Biochemist: The target is Thoeris anti-defense 2-like domain-containing protein: MNIQEATKLAMEKGISIRRENQDVYGILPTNLQRYQCLVVSRHYKKKRQTAAGRWQPSADDLIADDWILDY

The starting nanobody, numbered sequentially, is: QVQLVESGGGSVQPGESLRLSCQASGRLSDINSVAWYRQAPGKQRELVARINSYGLIIYGDSAWGRFTISRDNTRNTVYLQMTSLNVEDTAVYYCNGIKILSPDGTEVDDYWGRGTQVTVSS

In silico complex, binder last:
Amino acid sequence: MNIQEATKLAMEKGISIRRENQDVYGILPTNLQRYQCLVVSRHYKKKRQTAAGRWQPSADDLIADDWILDY
Amino acid sequence: QVQLVESGGGSVQPGESLRLSCQASGRLSDINSVAWYRQAPGKQRELVARINSYGLIIYGDSAWGRFTISRDNTRNTVYLQMTSLNVEDTAVYYCNGIKILSPDGTEVDDYWGRGTQVTVSS
Repeated sequence: MNIQEATKLAMEKGISIRRENQDVYGILPTNLQRYQCLVVSRHYKKKRQTAAGRWQPSADDLIADDWILDY
Repeated sequence: QVQLVESGGGSVQPGESLRLSCQASGRLSDINSVAWYRQAPGKQRELVARINSYGLIIYGDSAWGRFTISRDNTRNTVYLQMTSLNVEDTAVYYCNGIKILSPDGTEVDDYWGRGTQVTVSS
């Protein structure tokens, strides 16, 4: 998916997005003033998920078409 | 099918506290996230708080610092503890649950309770 498609779906579902080959963190998109788009740890195998700060996208991130849902 | 039933609403005075409960008919541990939303008359529905199955919590702009969301999987219940209530908190509060059905996350079940009224007035 491109970033627009992935972000819309993730916001509807309350879940994150990531680049397909990136496996360290996800991006939790929000319109909340406190959070905006958060960098979050990838959740897997019942580990606690944590937030690491606001996302700083690259230009390549904005135009990429390999965005997937991360949950 | 999961059913969500809210309880704990009522009328209180400004500055008081209230605890809402959202009880699931199925296993809460099978639900990927649970959220509280609220809607006041003439306003759009807004997120109050969300908790996912891995313990990540976010709060809506109006709830931060005053409300606490928590989950008890043994009771299949999600709670919203509201403190320092004011008249602007008057709304119907809805419980929402999202269960992801497909490995790619595109297929979900989206569950809504019927809501519980909270009224804050002097």

Structural biologist: All structures and outcomes here are computed rather than measured.

Biochemist: What comes of isoleucine 98 to leucine and serine 102 to aspartate, in the binder's CDR3?

Structural biologist: Ile98 rests against target Lys13, and Ser102 makes a backbone hydrogen bond with target Tyr71. The pair is predicted to impair binding. No reliable placement emerges to explain why, and the starting design remains the incumbent.

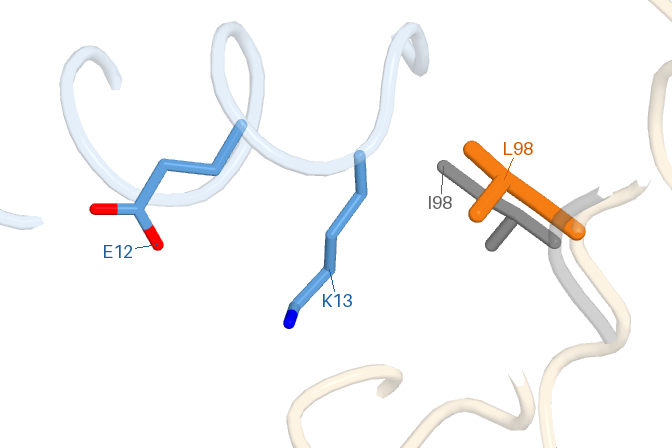
Isoleucine 98 to leucine beside target Glu12 and Lys13, with old side chains gray, new ones orange and target residues blue. Throughout, dashed lines are the polar contacts of just the one model drawn; the discussion ignores those that don't recur across predictions.

Biochemist: And tyrosine 54 to glycine in CDR2, with isoleucine 100 to valine?

Structural biologist: Tyr54 lies against target His43, Lys46 and Gln49, and Ile100 against Ile15 and Tyr71. The modelled interaction gets weaker. Gly54 retains only a backbone bond to Gln49, and Val100 loses Ile15, so the smaller residues probably cover too little surface.

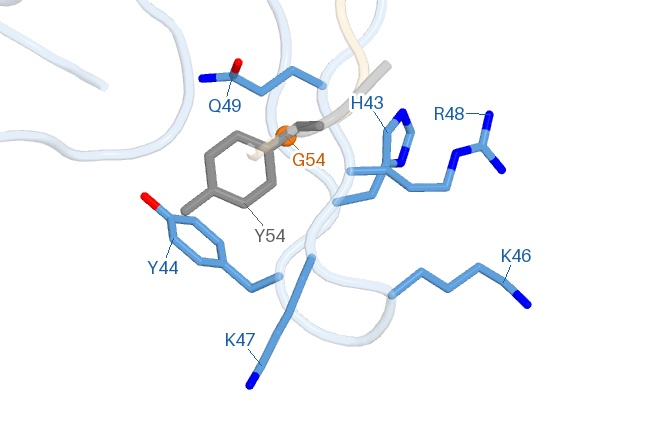
Tyrosine 54 to glycine near target His43, Lys46 and Gln49.

Biochemist: What about arginine 50 to leucine with serine 102 to tyrosine?

Structural biologist: Arg50, in CDR2, grazes target Gly14, while Ser102 bonds to Tyr71. Predicted affinity is far lower. The model cannot dock this variant convincingly, leaving the cause open.

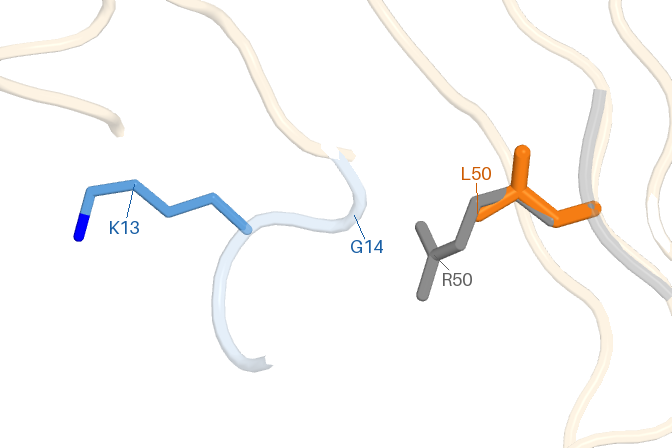
Arginine 50 to leucine, overlaid on the earlier pose, near target Lys13 and Gly14.

Biochemist: Suppose it is arginine 50 to glycine and serine 102 to proline?

Structural biologist: The same contacts are at stake. This variant is much less likely to bind, by the model, and also lacks a dependable placement. Arg50 may matter more than its light contact suggests, but position 102 changes both times too.

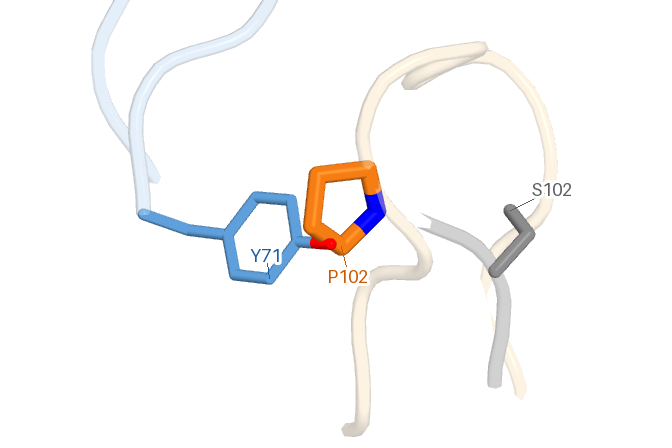
Serine 102 to proline, overlaid on the earlier pose, beside target Tyr71.

Biochemist: How do isoleucine 98 to valine and valine 108 to isoleucine fare?

Structural biologist: Both original residues touch target Lys13. The variant is predicted to bind worse. Both replacements keep that contact, and binder Asp110 gains a salt bridge to Lys13, so the contacts don't explain it.

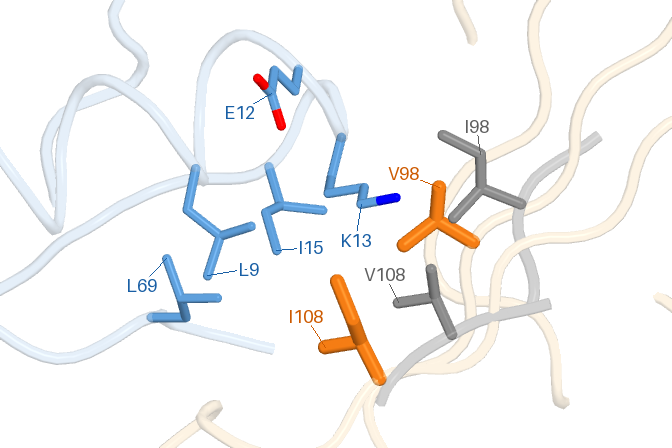
Isoleucine 98 to valine and valine 108 to isoleucine around target Lys13.

Biochemist: Next, isoleucine 100 to glutamine and serine 102 to asparagine?

Structural biologist: Both originals meet target Tyr71, and Ile100 also reaches Ile15. Predicted affinity is lower. Gln100 keeps only Tyr71, and Asn102 has no lasting partner. The binder shifts, gaining some contacts but releasing target Tyr35 and a hydrogen bond to Gln33, which may be the greater cost.

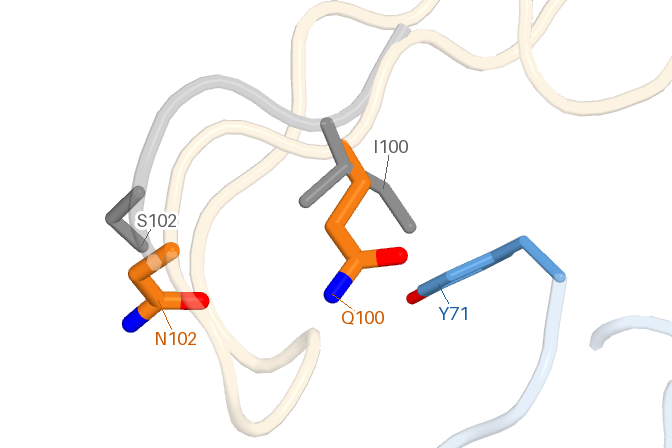
Isoleucine 100 to glutamine and serine 102 to asparagine beside target Tyr71, with the old binder overlaid on the new pose.

Biochemist: What of isoleucine 98 to lysine and glutamate 107 to lysine?

Structural biologist: Ile98 touches target Lys13, while Glu107 has no consistent partner. These substitutions are predicted to improve binding, and the variant becomes the incumbent. Lys98 keeps the contact, Lys107 stays free, and binder Leu56 gains target Val40. Added positive charge might suit nearby target Glu12, but neither lysine is tested alone.

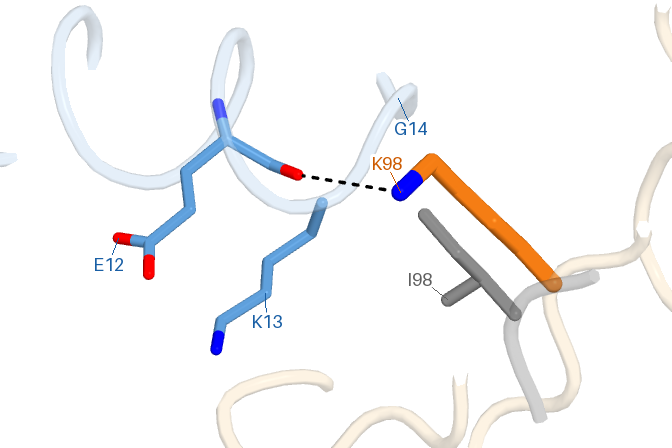
Isoleucine 98 to lysine near target Glu12, Lys13 and Gly14.

Biochemist: From there, asparagine 52 to glutamine and glycine 105 to methionine?

Structural biologist: Asn52 hydrogen-bonds to target Gln49, and Gly105 only skims Lys13, Ile15, Leu69 and Tyr71. The modelled interaction gets stronger, so both are carried forward. Gln52 bonds to the target's Gly14 backbone, and Met105 settles against Ile15, Leu69, Asp70 and Tyr71. Binder Asn32 and Ser53 gain backbone bonds to Tyr71, though Tyr54 lets go of Gln49. Covering that largely nonpolar patch plausibly helps.

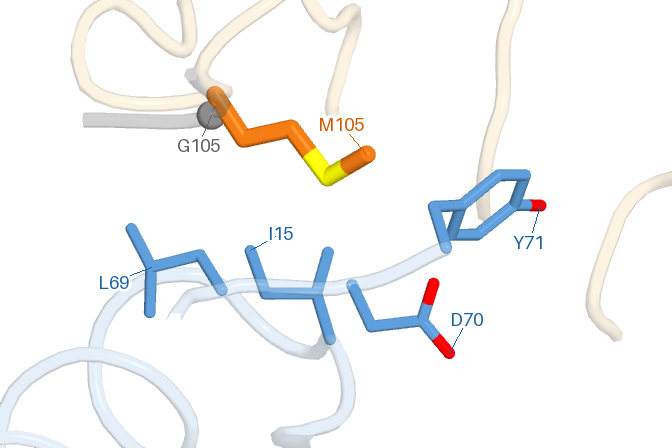
Glycine 105 to methionine among target Ile15, Leu69, Asp70 and Tyr71.

Biochemist: Then glutamine 52 to tyrosine, with methionine 105 to glycine?

Structural biologist: Those residues hold target Gly14 and the patch just described. Predicted affinity is about level, and the incumbent stays. Tyr52 meets target Leu28, while Gly105 scarcely reaches the patch. Backbone bonds to Tyr71 pass from binder Asn32 and Ser53 to Ser102 and Pro103, perhaps compensating, so methionine is not indispensable.

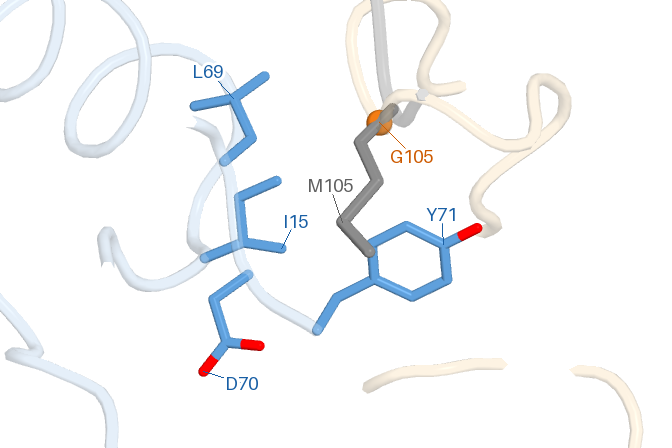
Methionine 105 to glycine among target Ile15, Leu69, Asp70 and Tyr71.

Biochemist: What happens with lysine 98 to leucine and isoleucine 100 to lysine?

Structural biologist: Lys98 now bonds to the target's Glu12 backbone and touches Lys13 and Gly14; Ile100 leans on Tyr71. The variant is predicted to bind far worse, with no trustworthy placement. Leucine cannot make that side-chain bond, and lysine may suit a nonpolar site poorly, but both are guesses.

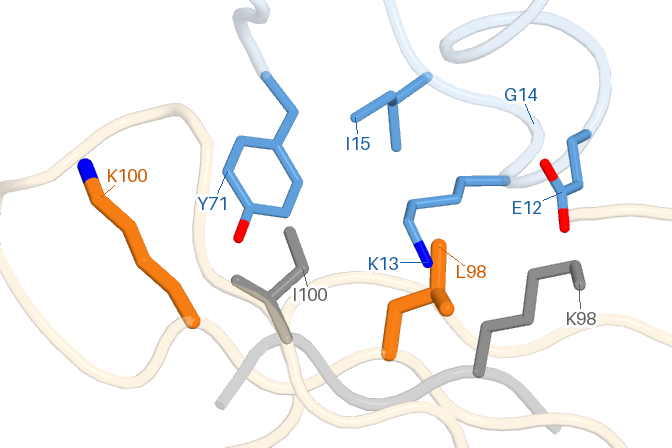
Lysine 98 to leucine and isoleucine 100 to lysine near target Glu12, Lys13 and Tyr71.

Biochemist: And tyrosine 54 to phenylalanine with isoleucine 57 to leucine?

Structural biologist: Tyr54 now contacts target Val40, Tyr44, Lys45 and Tyr71, and Ile57 brushes Tyr35. By the model, this variant is less likely to bind. Phe54 moves to target Lys47, Arg48 and Gln49 while keeping Tyr71, Leu57 still brushes Tyr35, and binder Gln52 loses its bond. These exchanges offer no clear cause.

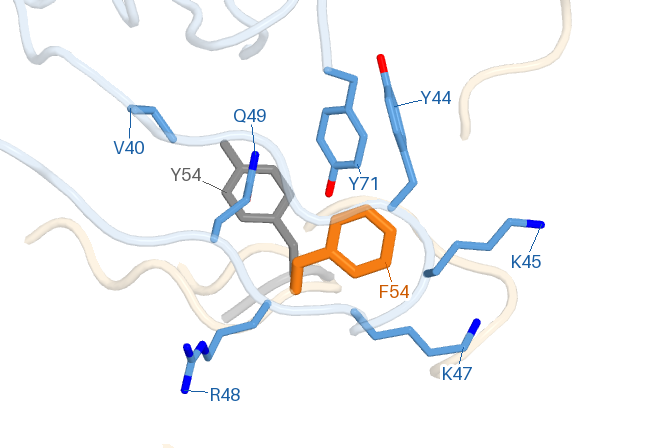
Tyrosine 54 to phenylalanine near target Tyr44, Lys47, Gln49 and Tyr71.

Biochemist: How about glutamine 52 to tyrosine with threonine 106 to valine?

Structural biologist: Gln52 bonds to target Gly14, and Thr106 through its backbone to Lys13. The modelled interaction weakens. Val106 keeps its bond and Tyr52 meets target Leu28, but binder Asn32 and Ser53 again release Tyr71. This time no other bonds replace theirs, which may explain the difference.

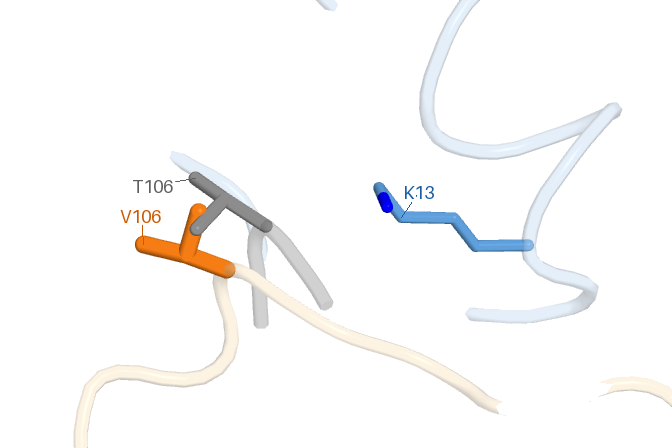
Threonine 106 to valine beside target Lys13.

Biochemist: What follows from tyrosine 59 to phenylalanine and threonine 106 to tyrosine?

Structural biologist: The originals make backbone bonds with target Tyr35 and Lys13, respectively. Predicted affinity drops sharply, and no credible complex forms. A ring at 106 might crowd the target, though the loss of Tyr59's hydroxyl could also matter.

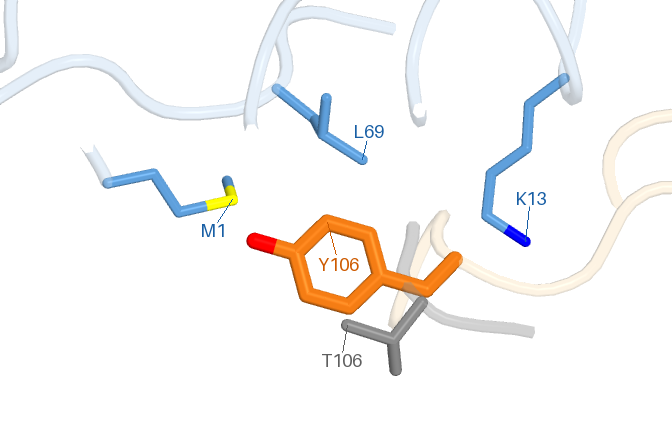
Threonine 106 to tyrosine near target Met1, Lys13 and Leu69.

Biochemist: And serine 33 to isoleucine in CDR1, with serine 53 to lysine?

Structural biologist: Ser33 just reaches target Tyr71, and Ser53 bonds to it through backbone and side chain. The variant is predicted to bind better and becomes the incumbent. Ile33 presses against Tyr71, and Lys53 keeps the backbone bond. Binder Arg50 engages target Gly14 and Leu28, while Gln52 switches to Gln49. Fuller enclosure of Tyr71 and this rearrangement may both contribute.

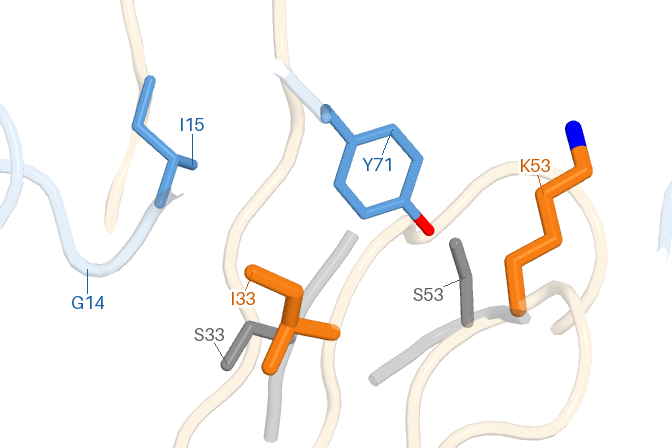
Serine 33 to isoleucine and serine 53 to lysine near target Gly14, Ile15 and Tyr71.

Biochemist: What about tyrosine 54 to aspartate and lysine 98 to glutamine?

Structural biologist: Tyr54 now spans target Lys47, Arg48, Gln49 and Tyr71, with a backbone bond to Gln49; Lys98 touches Gly14. The pair is predicted to impair binding severely. Asp54 only grazes Tyr71, and although Gln98 bonds to the target's Lys13 backbone, binder Val108 loses that residue. Despite the positive charges nearby, aspartate seems a poor substitute for a broad ring.

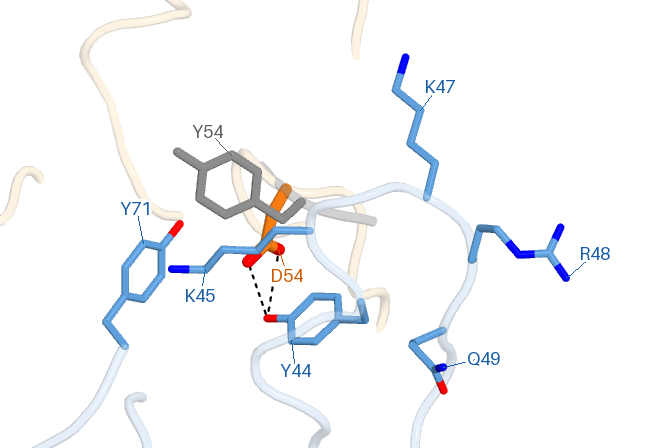
Tyrosine 54 to aspartate near target Lys47, Arg48, Gln49 and Tyr71.

Biochemist: And asparagine 32 to valine with isoleucine 33 to valine?

Structural biologist: Both originals lie against target Tyr71, Asn32 adding a backbone bond. The modelled interaction gets much weaker. Val32 keeps the contact without the bond, and Val33 loses Tyr71. Binder Arg50 releases target Gly14 and Leu28, and Gln52 returns to Gly14. A looser hold on Tyr71 is a likely reason.

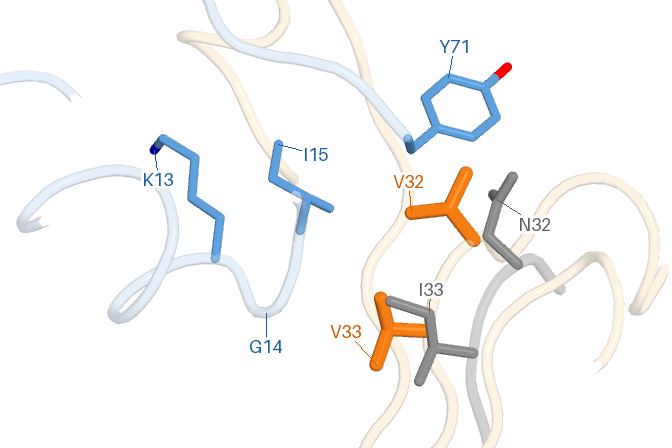
Asparagine 32 to valine and isoleucine 33 to valine near target Ile15 and Tyr71.

Biochemist: Which design comes out best overall?

Structural biologist: The one carrying Ile33, Gln52, Lys53, Lys98, Met105 and Lys107. It has a confidently modelled interface and is predicted to bind far better than the start: QVQLVESGGGSVQPGESLRLSCQASGRLSDINIVAWYRQAPGKQRELVARIQKYGLIIYGDSAWGRFTISRDNTRNTVYLQMTSLNVEDTAVYYCNGKKILSPDMTKVDDYWGRGTQVTVSS

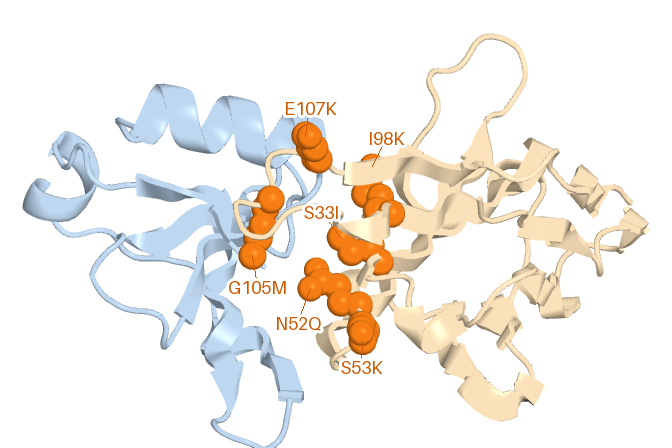
The final complex, with the target pale blue, the binder pale orange and the substituted side chains as orange spheres.

Biochemist: So what does this target want from a binder?

Structural biologist: The predictions favor surrounding target Tyr71 with backbone hydrogen bonds from binder Asn32 and Lys53 and nonpolar side chains at 33, 100 and 105. In CDR2 they favor tyrosine at 54 along target Lys47 to Gln49, and polar Arg50 and Gln52 bonding to Gly14 and Gln49. Nonpolar binder Leu56 and Ile58 cover target Val40, Leu28 and Tyr35, while binder Tyr59, Asp61 and Trp64 hold the target loop from Leu32 to Tyr35. Near target Lys13 and Gly14, the preferred binder residues are a long, charged Lys98 and compact Thr106 and Val108.

The predictions argue against shrinking 33 or 54, making 100 polar, putting a ring at 106, or replacing Arg50 and Ser102 together. Because substitutions come in pairs, each single-position preference remains an inference.